The target is a methyltransferase domain protein from Bacteriovorax sp. DB6_IX, and the sequence shown may be one domain of it. The binder is a nanobody. Every structure here is a computed model, and every effect on binding is an estimate drawn from such models; none has been tested at the bench.

Target sequence: MDQRFDIFVDSHLLHCLGSLKSVQEYLLKLKSVARPGARIIIETMVISKGLLKSDSMCRDDGYIIKDLLGVGRRIIFDGRFIENLVLKLGFRIDYLNFPVGAKFVLDGKRVESLESDPDVIQLILRIP

Starting binder sequence: EVQLVESGGGLVQPGGSLRLSCAASGSDFIFPVEAWYRQAPGKGRELVAGIRYNGRTNYADSVKGRFTISRDNAKNTLYLQMNSLRPEDTAVYYCAFGFSGSFKPGDLDYWGQGTLVTVSS

Predicted starting complex, target first:
Amino acid sequence: MDQRFDIFVDSHLLHCLGSLKSVQEYLLKLKSVARPGARIIIETMVISKGLLKSDSMCRDDGYIIKDLLGVGRRIIFDGRFIENLVLKLGFRIDYLNFPVGAKFVLDGKRVESLESDPDVIQLILRIP
Amino acid sequence: EVQLVESGGGLVQPGGSLRLSCAASGSDFIFPVEAWYRQAPGKGRELVAGIRYNGRTNYADSVKGRFTISRDNAKNTLYLQMNSLRPEDTAVYYCAFGFSGSFKPGDLDYWGQGTLVTVSS
Repeated sequence: MDQRFDIFVDSHLLHCLGSLKSVQEYLLKLKSVARPGARIIIETMVISKGLLKSDSMCRDDGYIIKDLLGVGRRIIFDGRFIENLVLKLGFRIDYLNFPVGAKFVLDGKRVESLESDPDVIQLILRIP
Repeated sequence: EVQLVESGGGLVQPGGSLRLSCAASGSDFIFPVEAWYRQAPGKGRELVAGIRYNGRTNYADSVKGRFTISRDNAKNTLYLQMNSLRPEDTAVYYCAFGFSGSFKPGDLDYWGQGTLVTVSS
């Protein structure tokens, strides 16, 4: 039975999906089960100036994949890429912010962020 | 399900031109890389031209200056304009789309079935 929803909250799930295909499948699935005018609230990782880029990184791809030993895989977007991606998937953007100084600490054993940790993007998407 | 269908192949004389098209259907996915490959008999698939989501292009040295890759987002179609064709360009041409950002053939996620280009007098 399909249920339709007015509000979705993505509490840091997006960057845990580990591939661009999975991110797009997730967003398109949310769109398919949502009412027109529904909102999706997302907070996720974006590439920071200090982020150490590893083997799968390409600026032309608009994201990197970072394997965290013992923790899991993360997908970390270029901020412009994720903005363009959601628009091309057919969402509207009601809110977009890069909170100054906010970080996702990649190592669960430390409290303080490093310059090498990802930055944060906050989005509120609307389904037309 | 994503489907890629090539068209525009055929027989052409040396020095001639062809435009290949690759129509994509079956998904709203955005692909970081879209590319044309070719395979001559007895050889592996080789990259001919690639285009990235940000518009940046890559060309094999053997086709640089003669071939142009482009994308029409409204039609969801990838093109390869091939000018000044040579007998060495004879091959089956494939389009391929990928999520990973790599142009290695093993890293492409979807492939067309191919269109034959024959350059012969």

Residues are numbered sequentially along each chain. The site on the target is mostly helical: L20, K21, Q24, E25 and L28 form one stretch, D60 and D61 an acidic patch, and F81, N84, L85, K88 and L89 another stretch, with Y63 on a strand. It therefore offers greasy surface beside negative charge. In the starting model, the binder's CDR1 and CDR3 covered much of the greasy part, while R52 and R56 in CDR2 formed salt bridges with the acidic patch.

### Variant 1: D28T

Provided D28T was present, the binder's hold on the target was predicted to loosen. Binder D28, in CDR1, had rested against target L28; the model could not place T28 with confidence. The mutation swapped a charged side chain for a small neutral one, and loss of the L28 contact may have contributed. The parent sequence was unchanged.

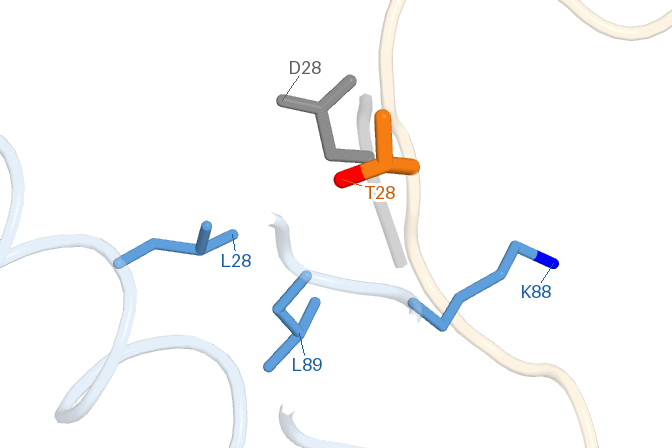
D28T in close-up, with the old side chain gray, the new one orange, and target residues L28, K88 and L89 blue. The close-ups each come from a single predicted structure, whose polar contacts are dashed; the text follows the consensus of the predictions, so the two can differ.

### Variant 2: D28T, F29L, N54S, L108A

In the variant carrying D28T, F29L, N54S and L108A, recognition of the target was predicted to be poorer than in the parent sequence. In the parent, F29 of CDR1 covered target K21, Q24 and E25, D28 met L28, and N54 of CDR2 sat against D60. L108, in CDR3, had no lasting contact with the target. None of the four new side chains was placed reliably. F29L gave up an aromatic ring, which may have cost contact, but four mutations made together cannot be told apart. The parent sequence stayed as it was.

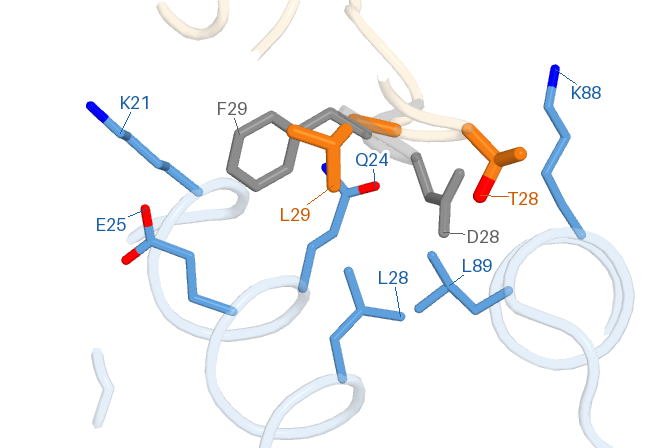
F29L and D28T in close-up, with target residues K21, Q24, E25, L28, K88 and L89.

### Variant 3: I30Q

I30Q was predicted to disfavor complex formation strongly. I30, in CDR1, had nestled against target L85 and the K88 side chain, while its backbone hydrogen-bonded to Q24. For Q30, no dependable position emerged. The likely problem was polarity: glutamine is a poor replacement for a greasy side chain beside a leucine. The mutation was not kept.

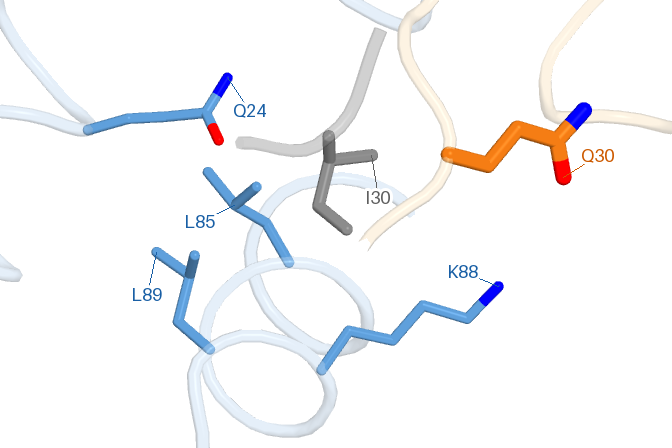
I30Q laid onto the earlier design's pose, with target residues Q24, L85, K88 and L89.

### Variant 4: D28T, F29L, E34K, N54S

After D28T, F29L, E34K and N54S, the binder was predicted to bind about as before. L29 kept a contact with target Q24 but not those that F29 had made with K21 and E25. T28 only grazed K88 and L89, in place of D28's contact with L28. S54 stayed against D60 and hydrogen-bonded to it, including backbone to backbone. Position 34, in CDR1, had no lasting target contact with either glutamate or lysine. The new hydrogen bonding at D60 may have offset the thinner CDR1 contacts, though the set does not isolate any one mutation. The parent sequence was retained.

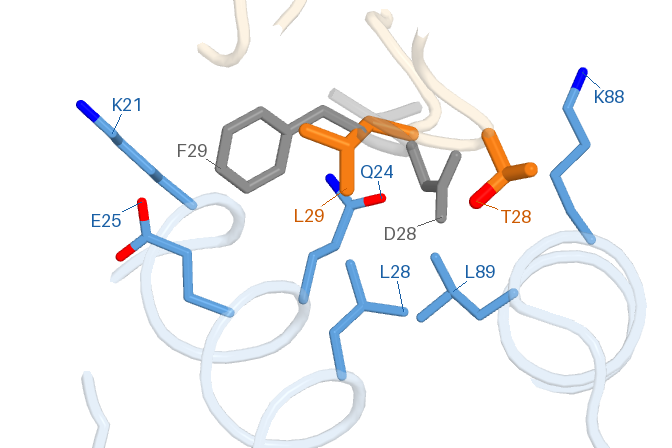
F29L and D28T, as modeled in the four-mutation variant, with target residues K21, Q24, E25, L28, K88 and L89.

### Variant 5: N54S

Provided N54S was present, the binder's hold on the target was predicted to stay about the same. N54, in CDR2, had lain against target D60. S54 did so too, and added a backbone-to-backbone hydrogen bond with it, while F29 elsewhere lost its contact with K21. Asparagine and serine are both small and polar, which probably explains why the exchange was tolerated. The parent sequence kept N54.

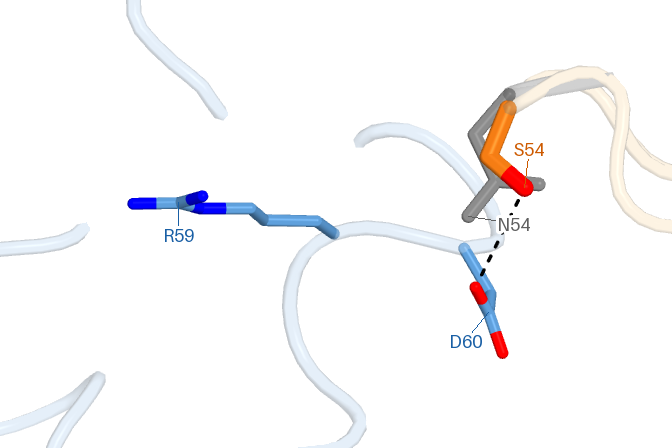
N54S, with the old binder laid onto the new pose, and target residues R59 and D60.

### Variant 6: I30D

In the I30D variant, recognition of the target was predicted to be far poorer than in the parent sequence. The mutation put a negative charge where I30 had covered target L85 and K88, and the model found no trustworthy placement for D30. Although K88 is positively charged, any attraction to it evidently did not make up for the lost greasy side chain in the prediction. I30 remained in the parent.

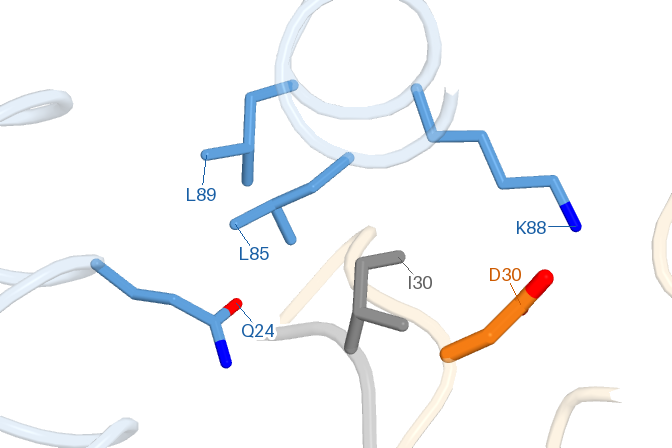
I30D laid onto the earlier design's pose, with target residues Q24, L85, K88 and L89.

### Variant 7: S100N

S100N was predicted to leave complex formation about unaffected. S100, in CDR3, had only brushed target D61 and Y63; N100 brushed Y63 alone. Both side chains are polar and neither was much engaged, so a small effect is unsurprising. The parent sequence did not change.

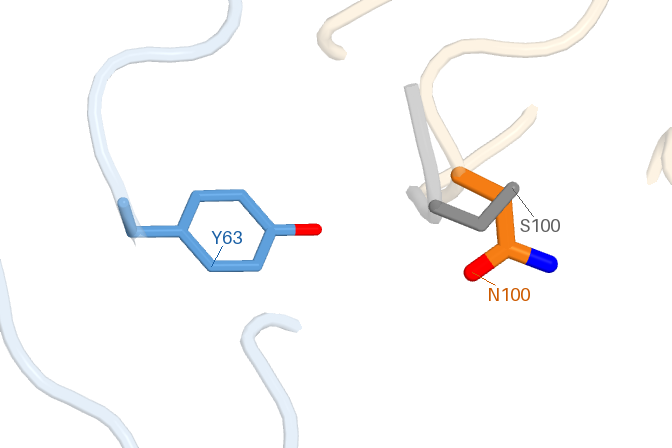
S100N in close-up, with target residue Y63.

### Variant 8: F99Q

After F99Q, the binder was predicted to bind much more loosely. F99, in CDR3, had covered target L20 and K21 with its ring, and its backbone had hydrogen-bonded to Y63. Q99 could not be placed with confidence. Replacing a large aromatic side chain with a polar one probably removed greasy contact around L20. The parent sequence kept F99.

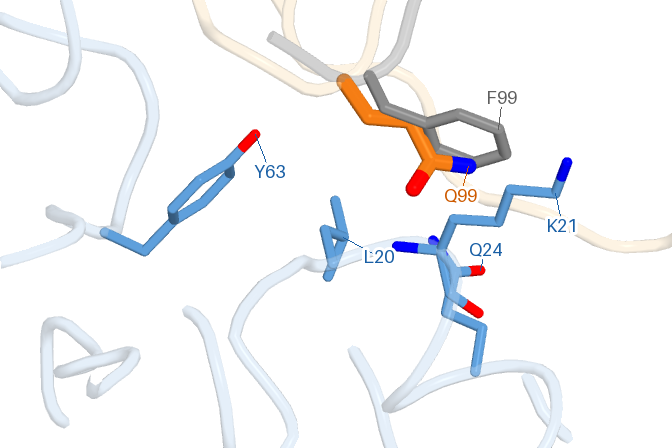
F99Q in close-up, with target residues L20, K21, Q24 and Y63.

### Variant 9: F29V

Provided F29V was present, the binder's hold on the target was predicted to loosen greatly. The parent's F29 spread over target K21, Q24 and E25, whereas V29 had no reliable position. Valine is still greasy, so the loss more likely reflects its smaller size and missing ring. The mutation was set aside.

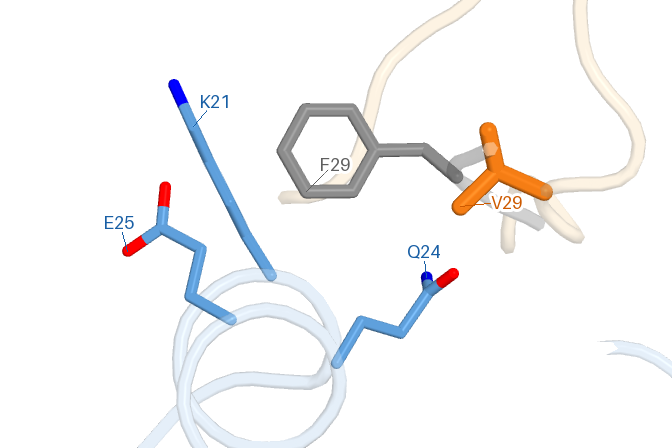
F29V in close-up, with target residues K21, Q24 and E25.

### Variant 10: Y53F

In the Y53F variant, recognition of the target was predicted to be improved over the parent sequence. F53, in CDR2, met the same target residues as Y53 had: F81, N84 and K88. Elsewhere, I30 gained a contact with L89. Phenylalanine keeps the ring but drops the polar hydroxyl, which may suit the greasy surface of F81. Y53F was carried forward into the parent sequence.

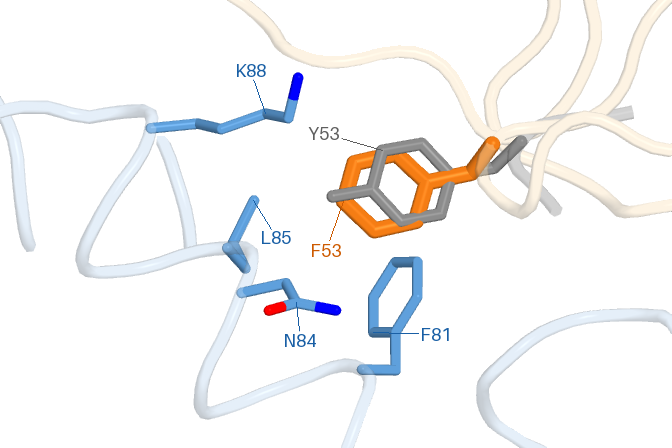
Y53F in close-up, with target residues F81, N84, L85 and K88.

### Variant 11: D28T

D28T, now tried beside F53, was predicted to disfavor complex formation. D28 had rested against target L28; T28 made only glancing contact with Q24, L28 and L89. The weaker contact may be part of the reason, although it is a modest change. The parent sequence kept D28.

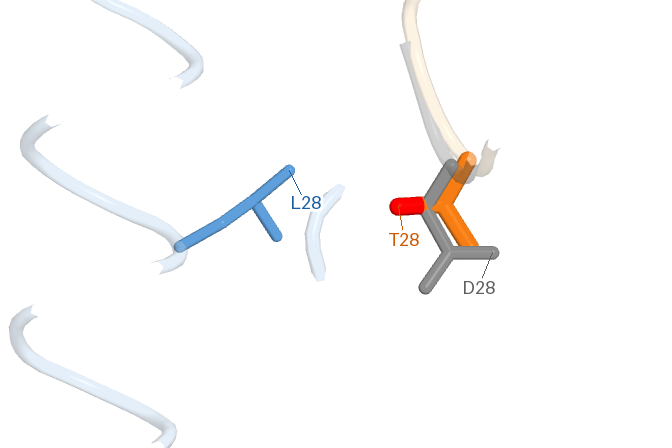
D28T in the background carrying F53, with target residue L28.

### Variant 12: P32I

After P32I, the binder was predicted to bind tighter. In this parent, P32 of CDR1 touched only target L20. I32 reached L20, D61, Y63 and F81. The larger greasy side chain probably filled more of the space between these residues. P32I joined Y53F in the parent sequence.

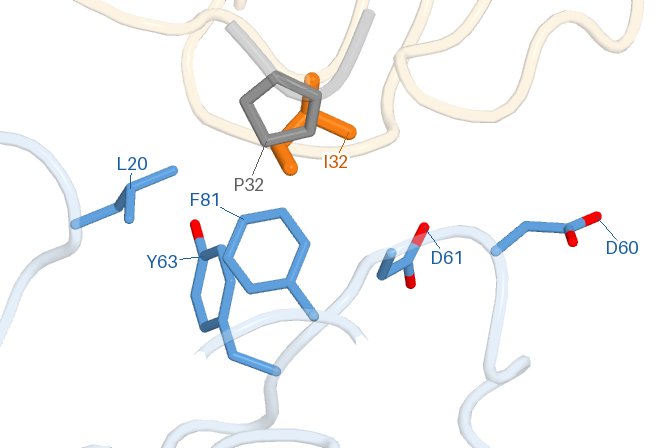
P32I in close-up, with target residues L20, D60, D61, Y63 and F81.

### Variant 13: N54A

Provided N54A was present, the binder's hold on the target was predicted to loosen. N54 had hydrogen-bonded to target D60, and A54 made no lasting contact. Alanine's side chain cannot form a hydrogen bond, which probably matters beside an acidic residue. N54 stayed in the parent sequence.

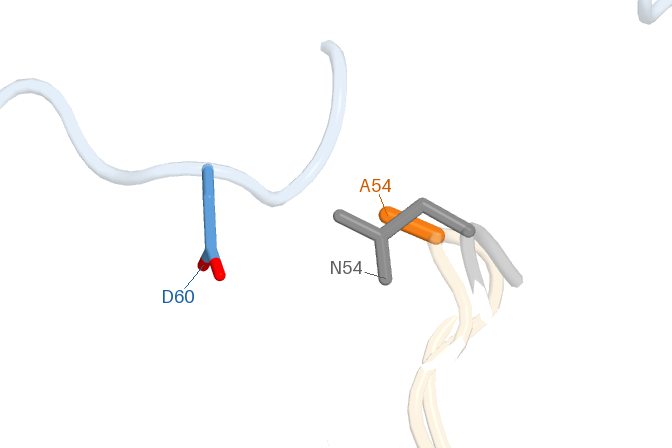
N54A in close-up, with target residue D60.

### Variant 14: F29Q, I30W, F99I, Y110W

In the variant carrying F29Q, I30W, F99I and Y110W, recognition of the target was predicted to be far poorer than in the parent sequence. The parent's F29 lay over target K21, Q24 and E25, I30 over L85, K88 and L89, and F99 over L20 and K21. Y110, in CDR3, hydrogen-bonded to K21. None of the replacements was placed dependably. Disturbing several main contacts at once could account for the loss, but the blame cannot be divided among the four. All were dropped.

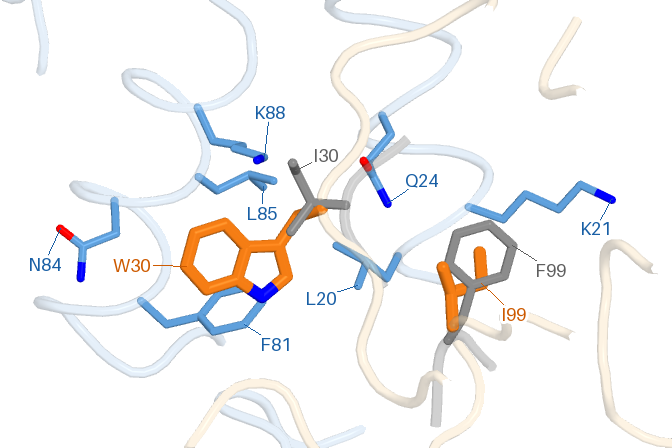
I30W and F99I in close-up, with target residues L20, K21, Q24, F81, N84, L85 and K88.

### Variant 15: D28T, F53Y, N54S, S100T

D28T, F53Y, N54S and S100T together were predicted to favor complex formation over the parent sequence. Y53 kept the contact with target F81, and S54 rested against D60, where N54 had hydrogen-bonded. T28 skimmed K88 and L89, and T100, like S100, skimmed Y63. I30 gained F81, while F29 lost K21 and Y110 lost its hydrogen bond there. These mixed changes do not clearly explain the gain, and no single mutation can be credited. All four were carried forward, returning position 53 to tyrosine and leaving I32 in place.

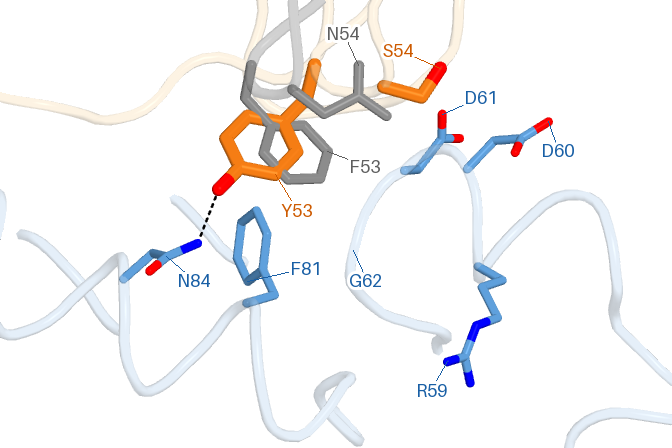
F53Y and N54S in close-up, with target residues R59, D60, D61, G62, F81 and N84.

### Variant 16: I32L

After I32L, the binder was predicted to bind much more loosely. L32 met the same target residues as I32: L20, D61, Y63 and F81. The contacts therefore do not explain the drop. Leucine is as greasy as isoleucine but branches differently, so a difference in fit is possible. The parent sequence kept I32.

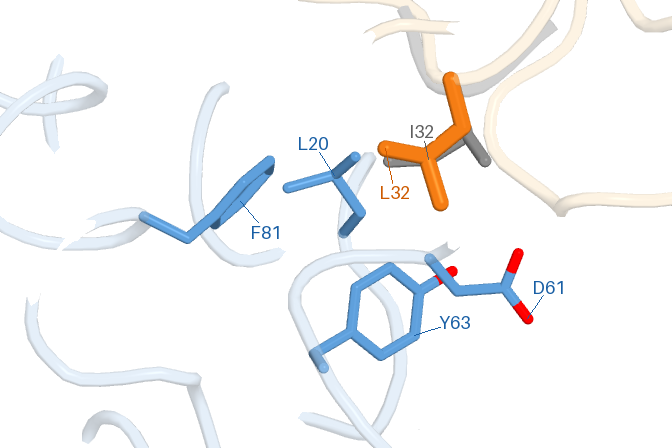
I32L in close-up, with target residues L20, D61, Y63 and F81.

### The final design and what the target wants

The best design was the parent left standing after I32L. It differs from the starting binder by D28T, P32I, N54S and S100T, and was predicted to bind far better, with moderate confidence in its modeled interface.

Final binder sequence: EVQLVESGGGLVQPGGSLRLSCAASGSTFIFIVEAWYRQAPGKGRELVAGIRYSGRTNYADSVKGRFTISRDNAKNTLYLQMNSLRPEDTAVYYCAFGFTGSFKPGDLDYWGQGTLVTVSS

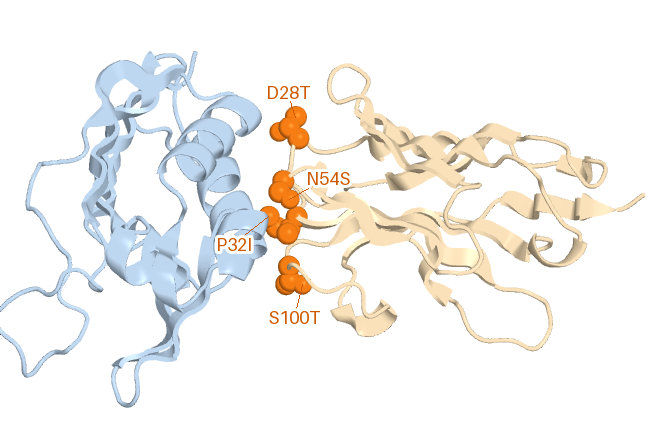
The whole final complex, with the target pale blue, the binder pale orange, and the side chains that differ from the start as orange spheres.

The predictions favor a binder that sets greasy side chains against the helices and polar or positive ones against the acidic patch. At position 30, isoleucine served best beside L85 and K88; glutamine and aspartate were each strongly disfavored, and tryptophan appeared only in a losing group. Position 99 favored phenylalanine over L20 and K21, with glutamine a poor substitute. Position 29 also favored phenylalanine: valine alone was costly, while leucine was tolerated in one group but not in another.

Position 32 rewarded isoleucine over proline, yet leucine did badly with the same contacts, so shape may count as well as greasiness. Position 53 called for an aromatic ring against F81. Phenylalanine beat tyrosine when tested alone, but tyrosine returned within a winning group, so the choice between them remains open.

Facing D60, position 54 favored a small polar side chain, either asparagine or serine, over alanine. R52 and R56 were never varied, but their salt bridges with D61 and D60 in the final model make them sensible to keep. Position 28 is less settled: threonine was unfavorable alone in two backgrounds, yet was part of the final design. Position 100 touched the target lightly and accepted asparagine with little effect. The clearest things to avoid are polar or charged replacements at position 30, loss of the ring at position 99, and a side chain at position 54 that cannot hydrogen-bond.